# Side-chain changes in a minibinder against a Triticeae lipid-transfer protein

The target, a non-specific lipid-transfer protein from Triticeae: MSRSSSFAKASSLTVLLLLALALQQLEADMSMSCSGMLSDLSPCLGFLQGEEDYPSADCCDGASSLVAAAATTADRQEACECLKSAAGEGSAEATAARDLPADCGLSLPFTISPDVDCSQID

The starting binder, 66 residues in three helices: PISKETLQRYMLAAEEAIEEYKESEEAVEEALDALIEAIKEENEEDAKIAAPFIKIFFRYWKRKRA

Computed backbone of the complex, before any changes:
């Protein structure tokens, strides 16, 4: 059955997902990954989609944690590259992503925009 | 609302799809569209949340490879 084949692939994929998640959780000092950063911002989605005028406390806590975790220049540049991709062209999500740090009272060394030069970030 | 762990699972699946099809931007796009449809079949509310982040990650990957 194709569903059985898909189930077998799903089982293998599920194992890989669990292993990858476990490794990411175990490596406390690993570089920030874009997929991980986006996952941490899940409480921000309502604000990012324009459904909320202000980010929630949970959203700001997540954003604050990401800023705090970006301890090295490489971490900050990677966060810049990841968030730059969220700042798409003229969408409500792009506008919200640009405003999120200020609305949470966070200071970033860059503006989240499609034009930001992440290589200039210390 | 979707849990951080569940969204992380979806985002990791997106990374694996990209790695499997990374030779072709078009193939990656098709694989990610299929992933979003699979998420929608499992839980339509999850897909509404996960799809925007998967699309952001795809844009990130395209920029990095360019």
């Amino acid at each position: 059955m194709s569903r059985s084949s898909s189930f077998a692939k799903a089982s293998s994929l599920t194992v890989l997902l669990l292993l990858a998640l476990a490794l990411q959780q175990l490596e406390a000092d690993m570089s920030m990954s874009c997929s991980g950063m986006l996952s941490d911002l899940s409480p921000c989605l309502g604000f990012l989609q324009g459904e909320e005028d202000y980010p929630s406390a949970d959203c700001c806590d997540g954003a604050s944690s990401l800023v705090a975790a970006a301890a090295t220049t490489a971490d900050r540049q990677e966060a810049c590259e990841c968030l730059k991709s969220a700042a798409g062209e003229g969408s409500a999500e792009a506008t919200a992503a640009r405003d999120l740090p200020a609305d949470c009272g966070l200071s970033l060394p860059f503006t989240i925009s499609p034009d930001v030069d992440c290589s200039q970030i210390d | 609302p979707i849990s951080k762990e569940t969204l992380q699972r979806y985002m990791l699946a997106a990374e694996e799809a990209i790695e499997e099809y990374k030779e072709s931007e078009e193939a990656v796009e098709e694989a990610l569209d299929a992933l979003i449809e699979a998420i929608k079949e499992e839980n339509e509310e999850d897909a509404k949340i996960a799809a925007p982040f998967i699309k952001i990650f795809f844009r990130y990957w395209k920029r990095k490879r360019a």

The site is mostly helical. One stretch of the target offers C34, L38, L41, L45 and L48, with the small polar S35, S39 and S42 and the acidic D40 among them. A second, from E78 to E89, sets charged side chains around C82, S85 and A86. Binder helix 1 lies along the first stretch, while helix 3 spans both. All structures and effects on binding described here are computed predictions, not measurements.

## Variant 1: Y10F/F57L/R59K

On binder helix 3, F57 rests against target C34 and L38, and R59 hydrogen-bonds to the backbone of target S85. Y10, on helix 1, has no lasting contact. Predicted binding is about the same, so the starting design remains the running best.

The pose shifts, with L57 meeting target C34 and S35 and K59 only grazing S85. A smaller hydrophobic side chain seems tolerable at 57, perhaps because the binder can resettle.

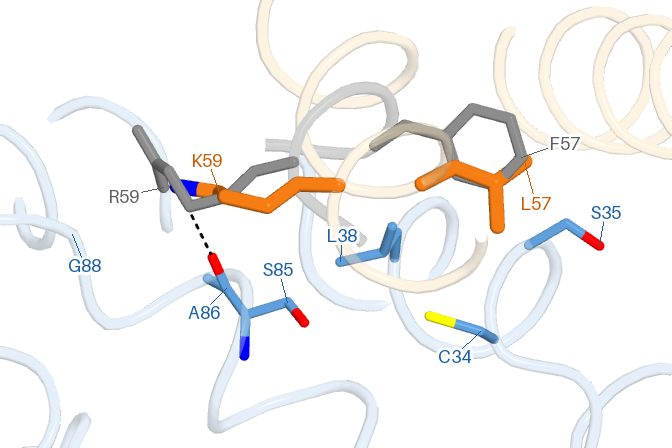
F57L and R59K, with old side chains in gray, new ones in orange, and target residues including C34, S35, L38 and S85 in blue. In every panel, a dashed line is a polar contact in that particular model; the text counts only contacts that most of the models share.

## Variant 2: L7E/I49V/R63E

Binder L7 lies against target S39 and S42, I49 against L45, and R63 against the similarly charged K84. The modelled interface deteriorates sharply, and the changes are dropped.

The binder has no reliable placement, so there are no new contacts to read. One suspect is E7, which may bring a charge into a partly buried spot near target D40, but the three changes cannot be separated.

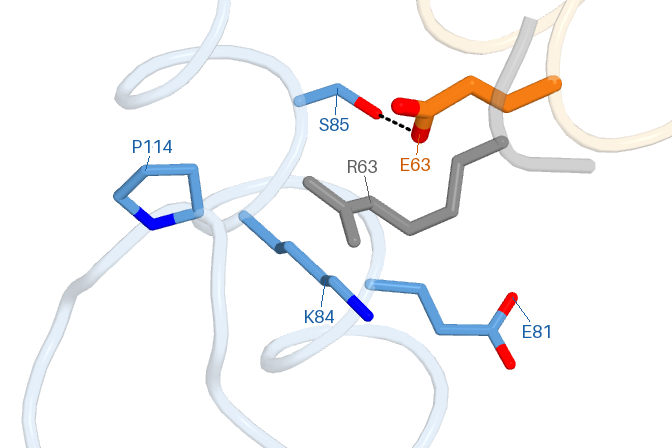
R63E with target E81, K84, S85 and P114.

## Variant 3: L7M

Only the helix 1 leucine over target S39 and S42 changes. This variant is predicted to bind more tightly and becomes the running best.

M7 covers the same serines, and binder M11, a turn along, now also reaches target S39. Methionine is unbranched and flexible, which probably lets it fit these small residues more closely while keeping the position nonpolar.

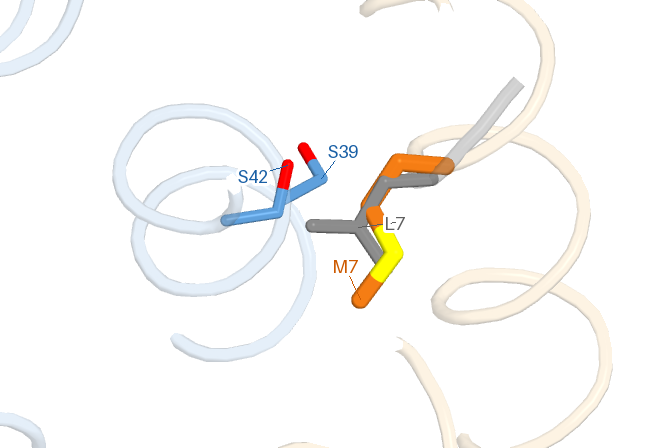
L7M beside target S39 and S42, with the old binder laid onto the new pose.

## Variant 4: K4N/E5Y/E41N

In the running best, binder K4 has no regular partner, E5 brushes target L26, and E41 on helix 2 hydrogen-bonds to target S6. The modelled interface is essentially as good as before, and the running best stands.

None of the new side chains holds a contact. Elsewhere, binder Y60 settles against target E78, and R63 gains a salt bridge and a backbone hydrogen bond to target E81. Either the lost contacts matter little or these gains offset them.

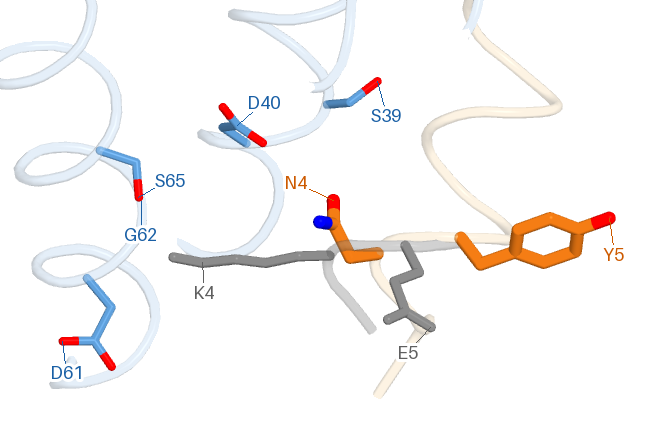
K4N and E5Y with target residues including S39 and D40.

## Variant 5: E5A/F57V/R59K

Binder E5 grazes target L26, and F57 covers target C34, S35 and L38. R59 bonds to the target's S85 backbone and pairs with its E89. The result is a poorer predicted binder, which is set aside.

K59 keeps both of arginine's interactions, and R63 gains a salt bridge to target E81. A5 touches nothing, however, and V57 reaches only target S35. The likeliest cost is at 57, where valine is shorter than the leucine tolerated earlier and less suited to a helix.

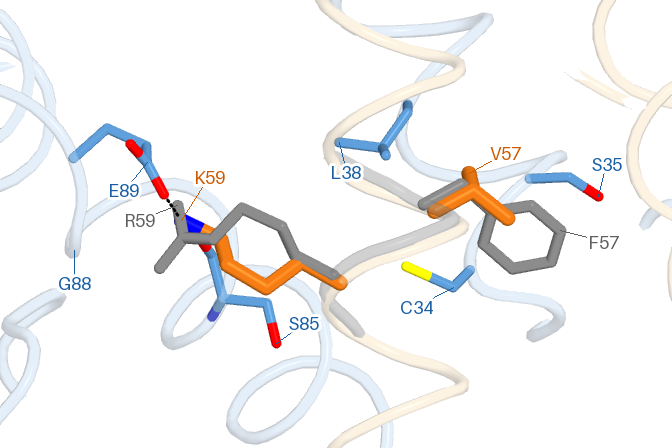
R59K and F57V with target residues including C34, S35, L38, S85 and E89.

## Variant 6: Q8E/L12Q

On binder helix 1, Q8 skims target L26, S39 and D40, while L12 leans on L26. Predicted binding hardly moves, and neither change is kept.

E8 sits near the like charge of target D40, and Q12 lets go of L26. Both might be expected to cost something, so this edge of the interface appears forgiving.

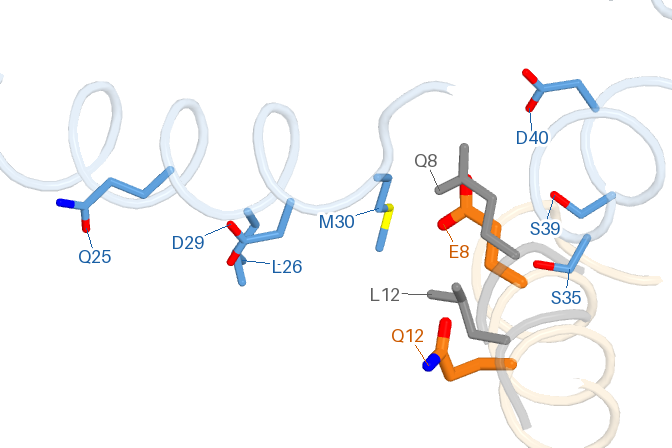
Q8E and L12Q with target residues including L26, S39 and D40.

## Variant 7: Y60K

The ring of binder Y60 lies against target C34, E81 and C82, and the residue hydrogen-bonds to target E78. With lysine here, the design is predicted to bind far more weakly and is discarded.

No dependable pose emerges. Lysine might seem a match for the nearby glutamates, but it lacks the broad, flat ring that apparently ties the two stretches of the site together. As this is a single change, the loss belongs to position 60.

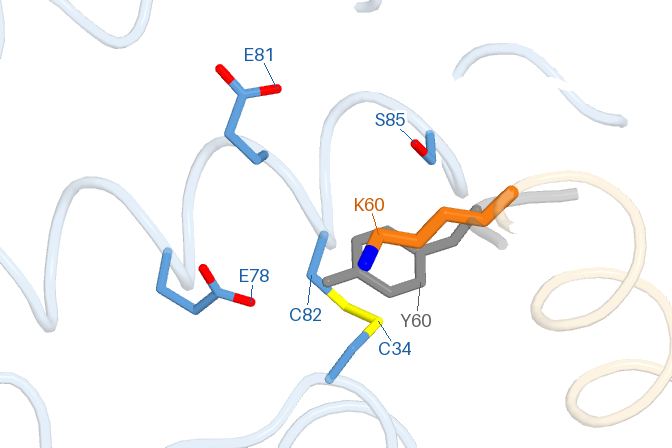
Y60K with target C34, E78, E81, C82 and S85.

## Variant 8: E15M/F53R/F57Y

Binder E15 hydrogen-bonds to target S35. F53 sits among target L38, L41, S42, L45 and L48, and F57 adjoins C34, S35 and L38. Predicted binding falls steeply, leaving the running best in place.

The complex is too uncertain to show contacts. Putting arginine's charge among the leucines is the most plausible cause, though the loss of E15's hydrogen bond or the added hydroxyl at 57 could contribute.

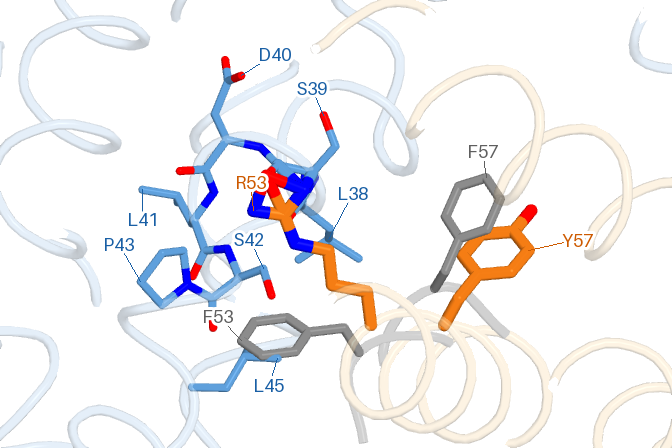
F53R and F57Y with target residues including L38, L41, S42 and L45.

## Variant 9: E16Q

E16, on binder helix 1, makes glancing contact with target L18, L21, A22 and Q25, outside the main site. The variant is neither a better nor a poorer predicted binder, so E16 stays.

Q16 has no persistent partner, which suggests that neither the charge nor those light touches count for much.

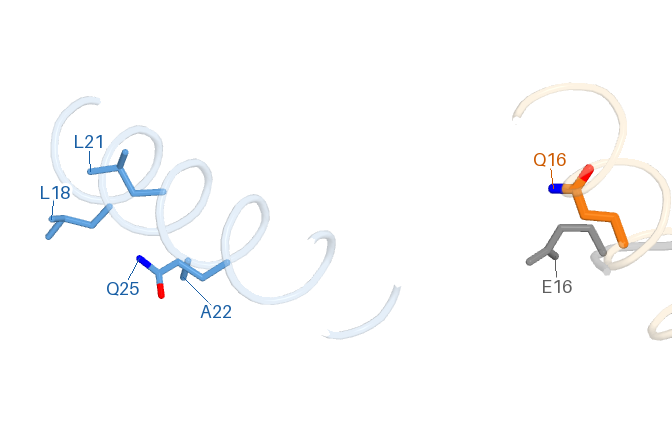
E16Q with target L18, L21, A22 and Q25.

## Variant 10: Q8D/K64Q/A66Q

Binder Q8 lightly touches target L26, S39 and D40, K64 forms a salt bridge with target E78, and the terminal A66 is free of the target. The modelled interface improves, and all three changes join M7 in the running best.

In a shifted pose, D8 makes hydrogen bonds to target S39, including one involving backbone, despite the like charge of D40 nearby. Q64 gives up the salt bridge and just reaches target E81, while Q66 stays free. The short aspartate's hold on S39 is an attractive explanation, but it is not tested alone.

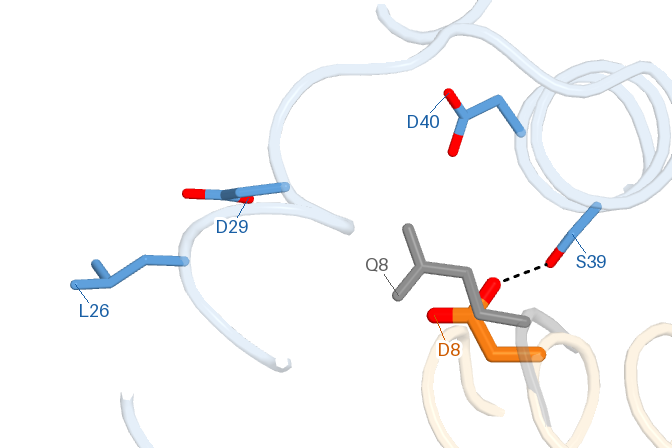
Q8D with target L26, D29, S39 and D40.

## Variant 11: R59H/Y60H/R63K

All three of these helix 3 residues hydrogen-bond with target S85, and Y60 also engages target C34, E78, E81 and C82. This is a much poorer predicted binder and is not carried forward.

H59 bonds to target E89 instead. H60 keeps much of tyrosine's packing and a bond to S85, but loses target E78. K63 disengages, and binder I56 leaves target S85, although I49 gains target S42. The shorter side chains probably loosen the grip on the second stretch, even though plenty of contact survives.

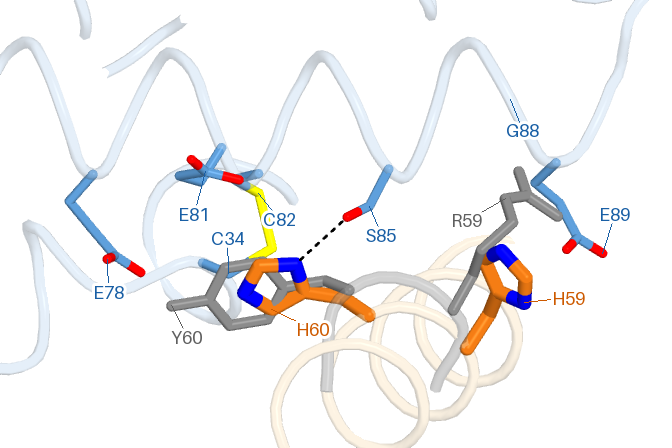
Y60H and R59H with target residues including C34, E78, S85 and E89.

## Variant 12: K4E/M7Y/Q64H

Binder K4 now forms a salt bridge with target D40, M7 covers target S39 and S42, and Q64 grazes target E81. Binding is predicted to be much weaker, so the running best is retained.

The binder cannot be placed with confidence. E4 would turn attraction to D40 into repulsion, and a rigid tyrosine may be too bulky where methionine fits. Either could explain the loss, and H64 is not ruled out.

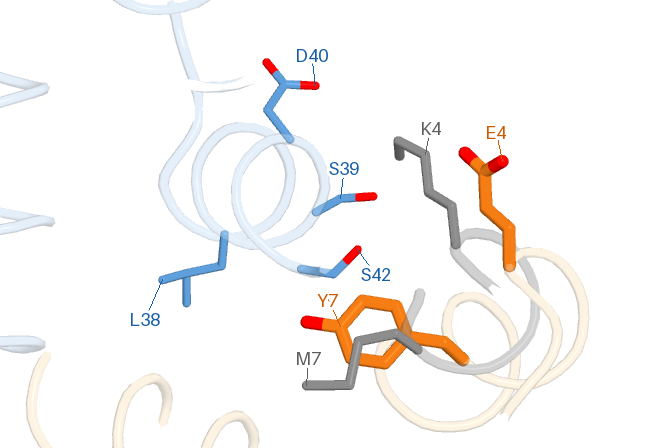
M7Y and K4E with target L38, S39, D40 and S42.

## Variant 13: L12Q/I18V/I49V

In the current pose, binder L12 and I18 have no consistent contact, while I49 on helix 3 meets target L45. The combination is a better predicted binder and takes over as the running best.

V49 still meets L45, and Q12 and V18 remain unengaged, so the contacts do not explain the gain. Valine is evidently acceptable at 49, which points to L7E or R63E as the likelier trouble in variant 2.

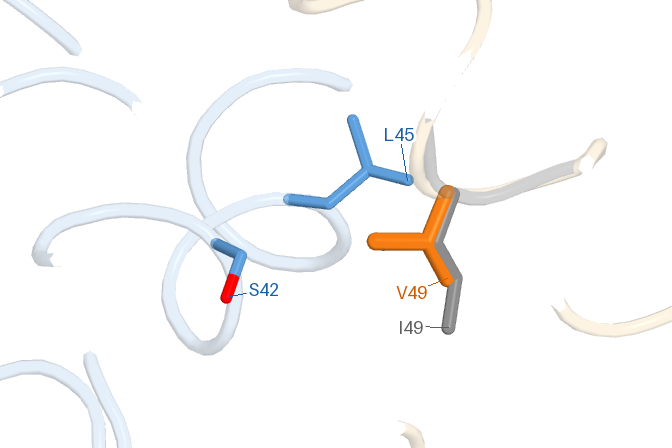
I49V beside target S42 and L45, with the old binder laid onto the new pose.

## Variant 14: E5P/T6R/E44P

Binder E5 and T6 lie early in helix 1 and E44 early in helix 3, and none engages the target. The modelled interface holds level, and the changes are not adopted.

The replacements make no stable contacts either. Proline is often accommodated near the start of a helix, which may be why both pass without evident harm.

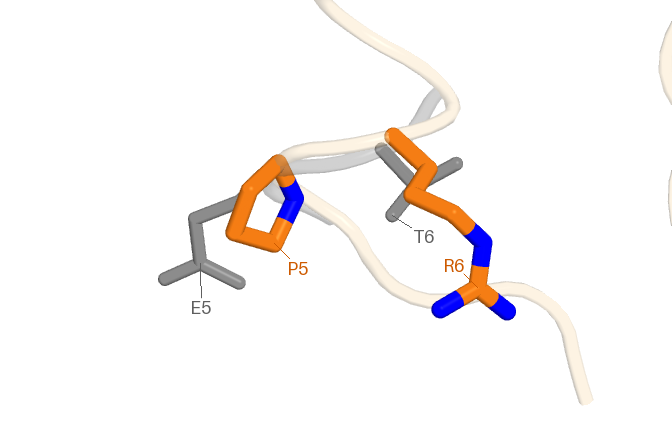
E5P and T6R, with no target residue near enough to draw.

## Variant 15: P1S/E5P

Neither P1, at the binder's N terminus, nor E5 has a regular partner on the target. Tighter binding is predicted, making this the running best.

S1 and P5 also stay off the target, so contacts offer no explanation. A change in how helix 1 begins is possible. E5P was part of a neutral set in variant 14, but that does not establish P1S alone as the cause.

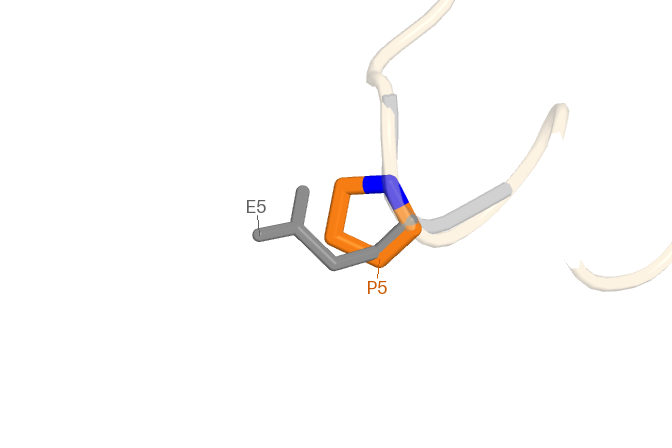
E5P, with no target residue within drawing range.

## Variant 16: D8E/R59W/Y60H

Binder D8 hydrogen-bonds to target S39, and R59 holds the target's S85 backbone and E89. Y60 contacts target C34, E78, E81, C82 and S85. The modelled interface deteriorates severely, and the variant is rejected.

There is no trustworthy pose to inspect. Every variant that replaces Y60 suffers a large predicted loss, so H60 is the leading suspect. Tryptophan also cannot form arginine's salt bridge, and the longer E8 may fit S39 less well.

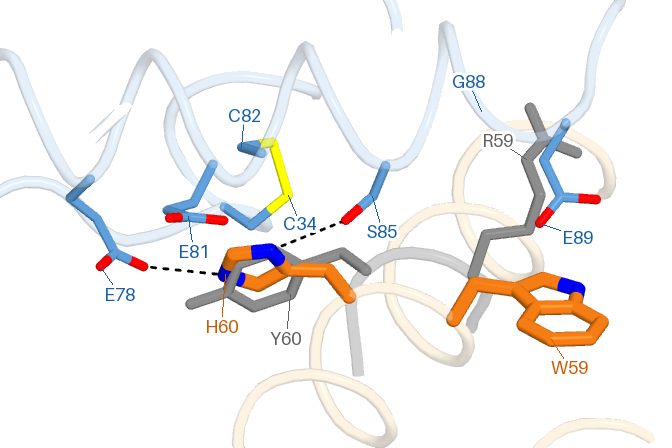
Y60H and R59W with target residues including C34, E78, S85 and E89.

## Variant 17: A38K

Binder A38 sits on helix 2, out of contact with the target. Predicted binding is effectively unchanged, and alanine stays.

K38 finds no partner either, as expected for a position away from the interface.

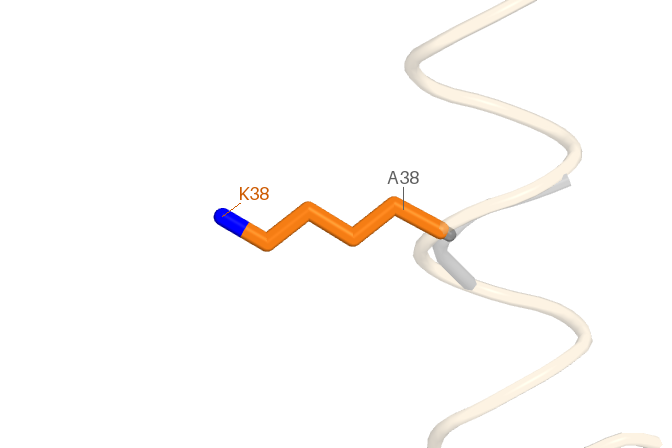
A38K, with no target residue close enough to show.

## The best design

The overall best is variant 15, which carries P1S/E5P/L7M/Q8D/L12Q/I18V/I49V/K64Q/A66Q. It is predicted to bind far more tightly than the starting design, and its interface is modelled with confidence.

Its sequence: SISKPTMDRYMQAAEEAVEEYKESEEAVEEALDALIEAIKEENEEDAKVAAPFIKIFFRYWKRQRQ

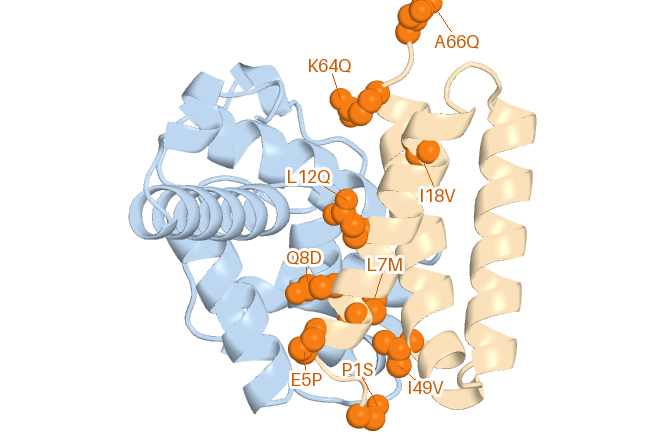
The whole final complex, with the target in pale blue, the binder in pale orange and side chains that differ from the start as orange spheres.

## What this target wants from a binder

The predictions favor a hydrophobic face on binder helix 3. F53 sits among the target's leucines, V49 and P52 meet target L45, and I56 and F57 cover target L38. Leucine appears tolerable at 57. The clearest preference is for tyrosine at 60, lying across target C34, E81 and C82 and hydrogen-bonding to E78 and S85. Long polar side chains surround it: R59 reaches target S85 and E89, R63 target K84 and S85, and Q64 target E81.

On helix 1, they favor flexible, nonpolar methionine at 7 over target S39 and S42, with M11 alongside. Binder D8 and E15 supply hydrogen bonds to target S39 and S35, and K4 offers a positive charge to target D40.

The predictions argue most directly against replacing Y60. On the weaker evidence of combined changes, they also disfavor a charge at 53, a side chain as short as valine at 57, an acidic or bulky aromatic residue at 7, and an acid at 4.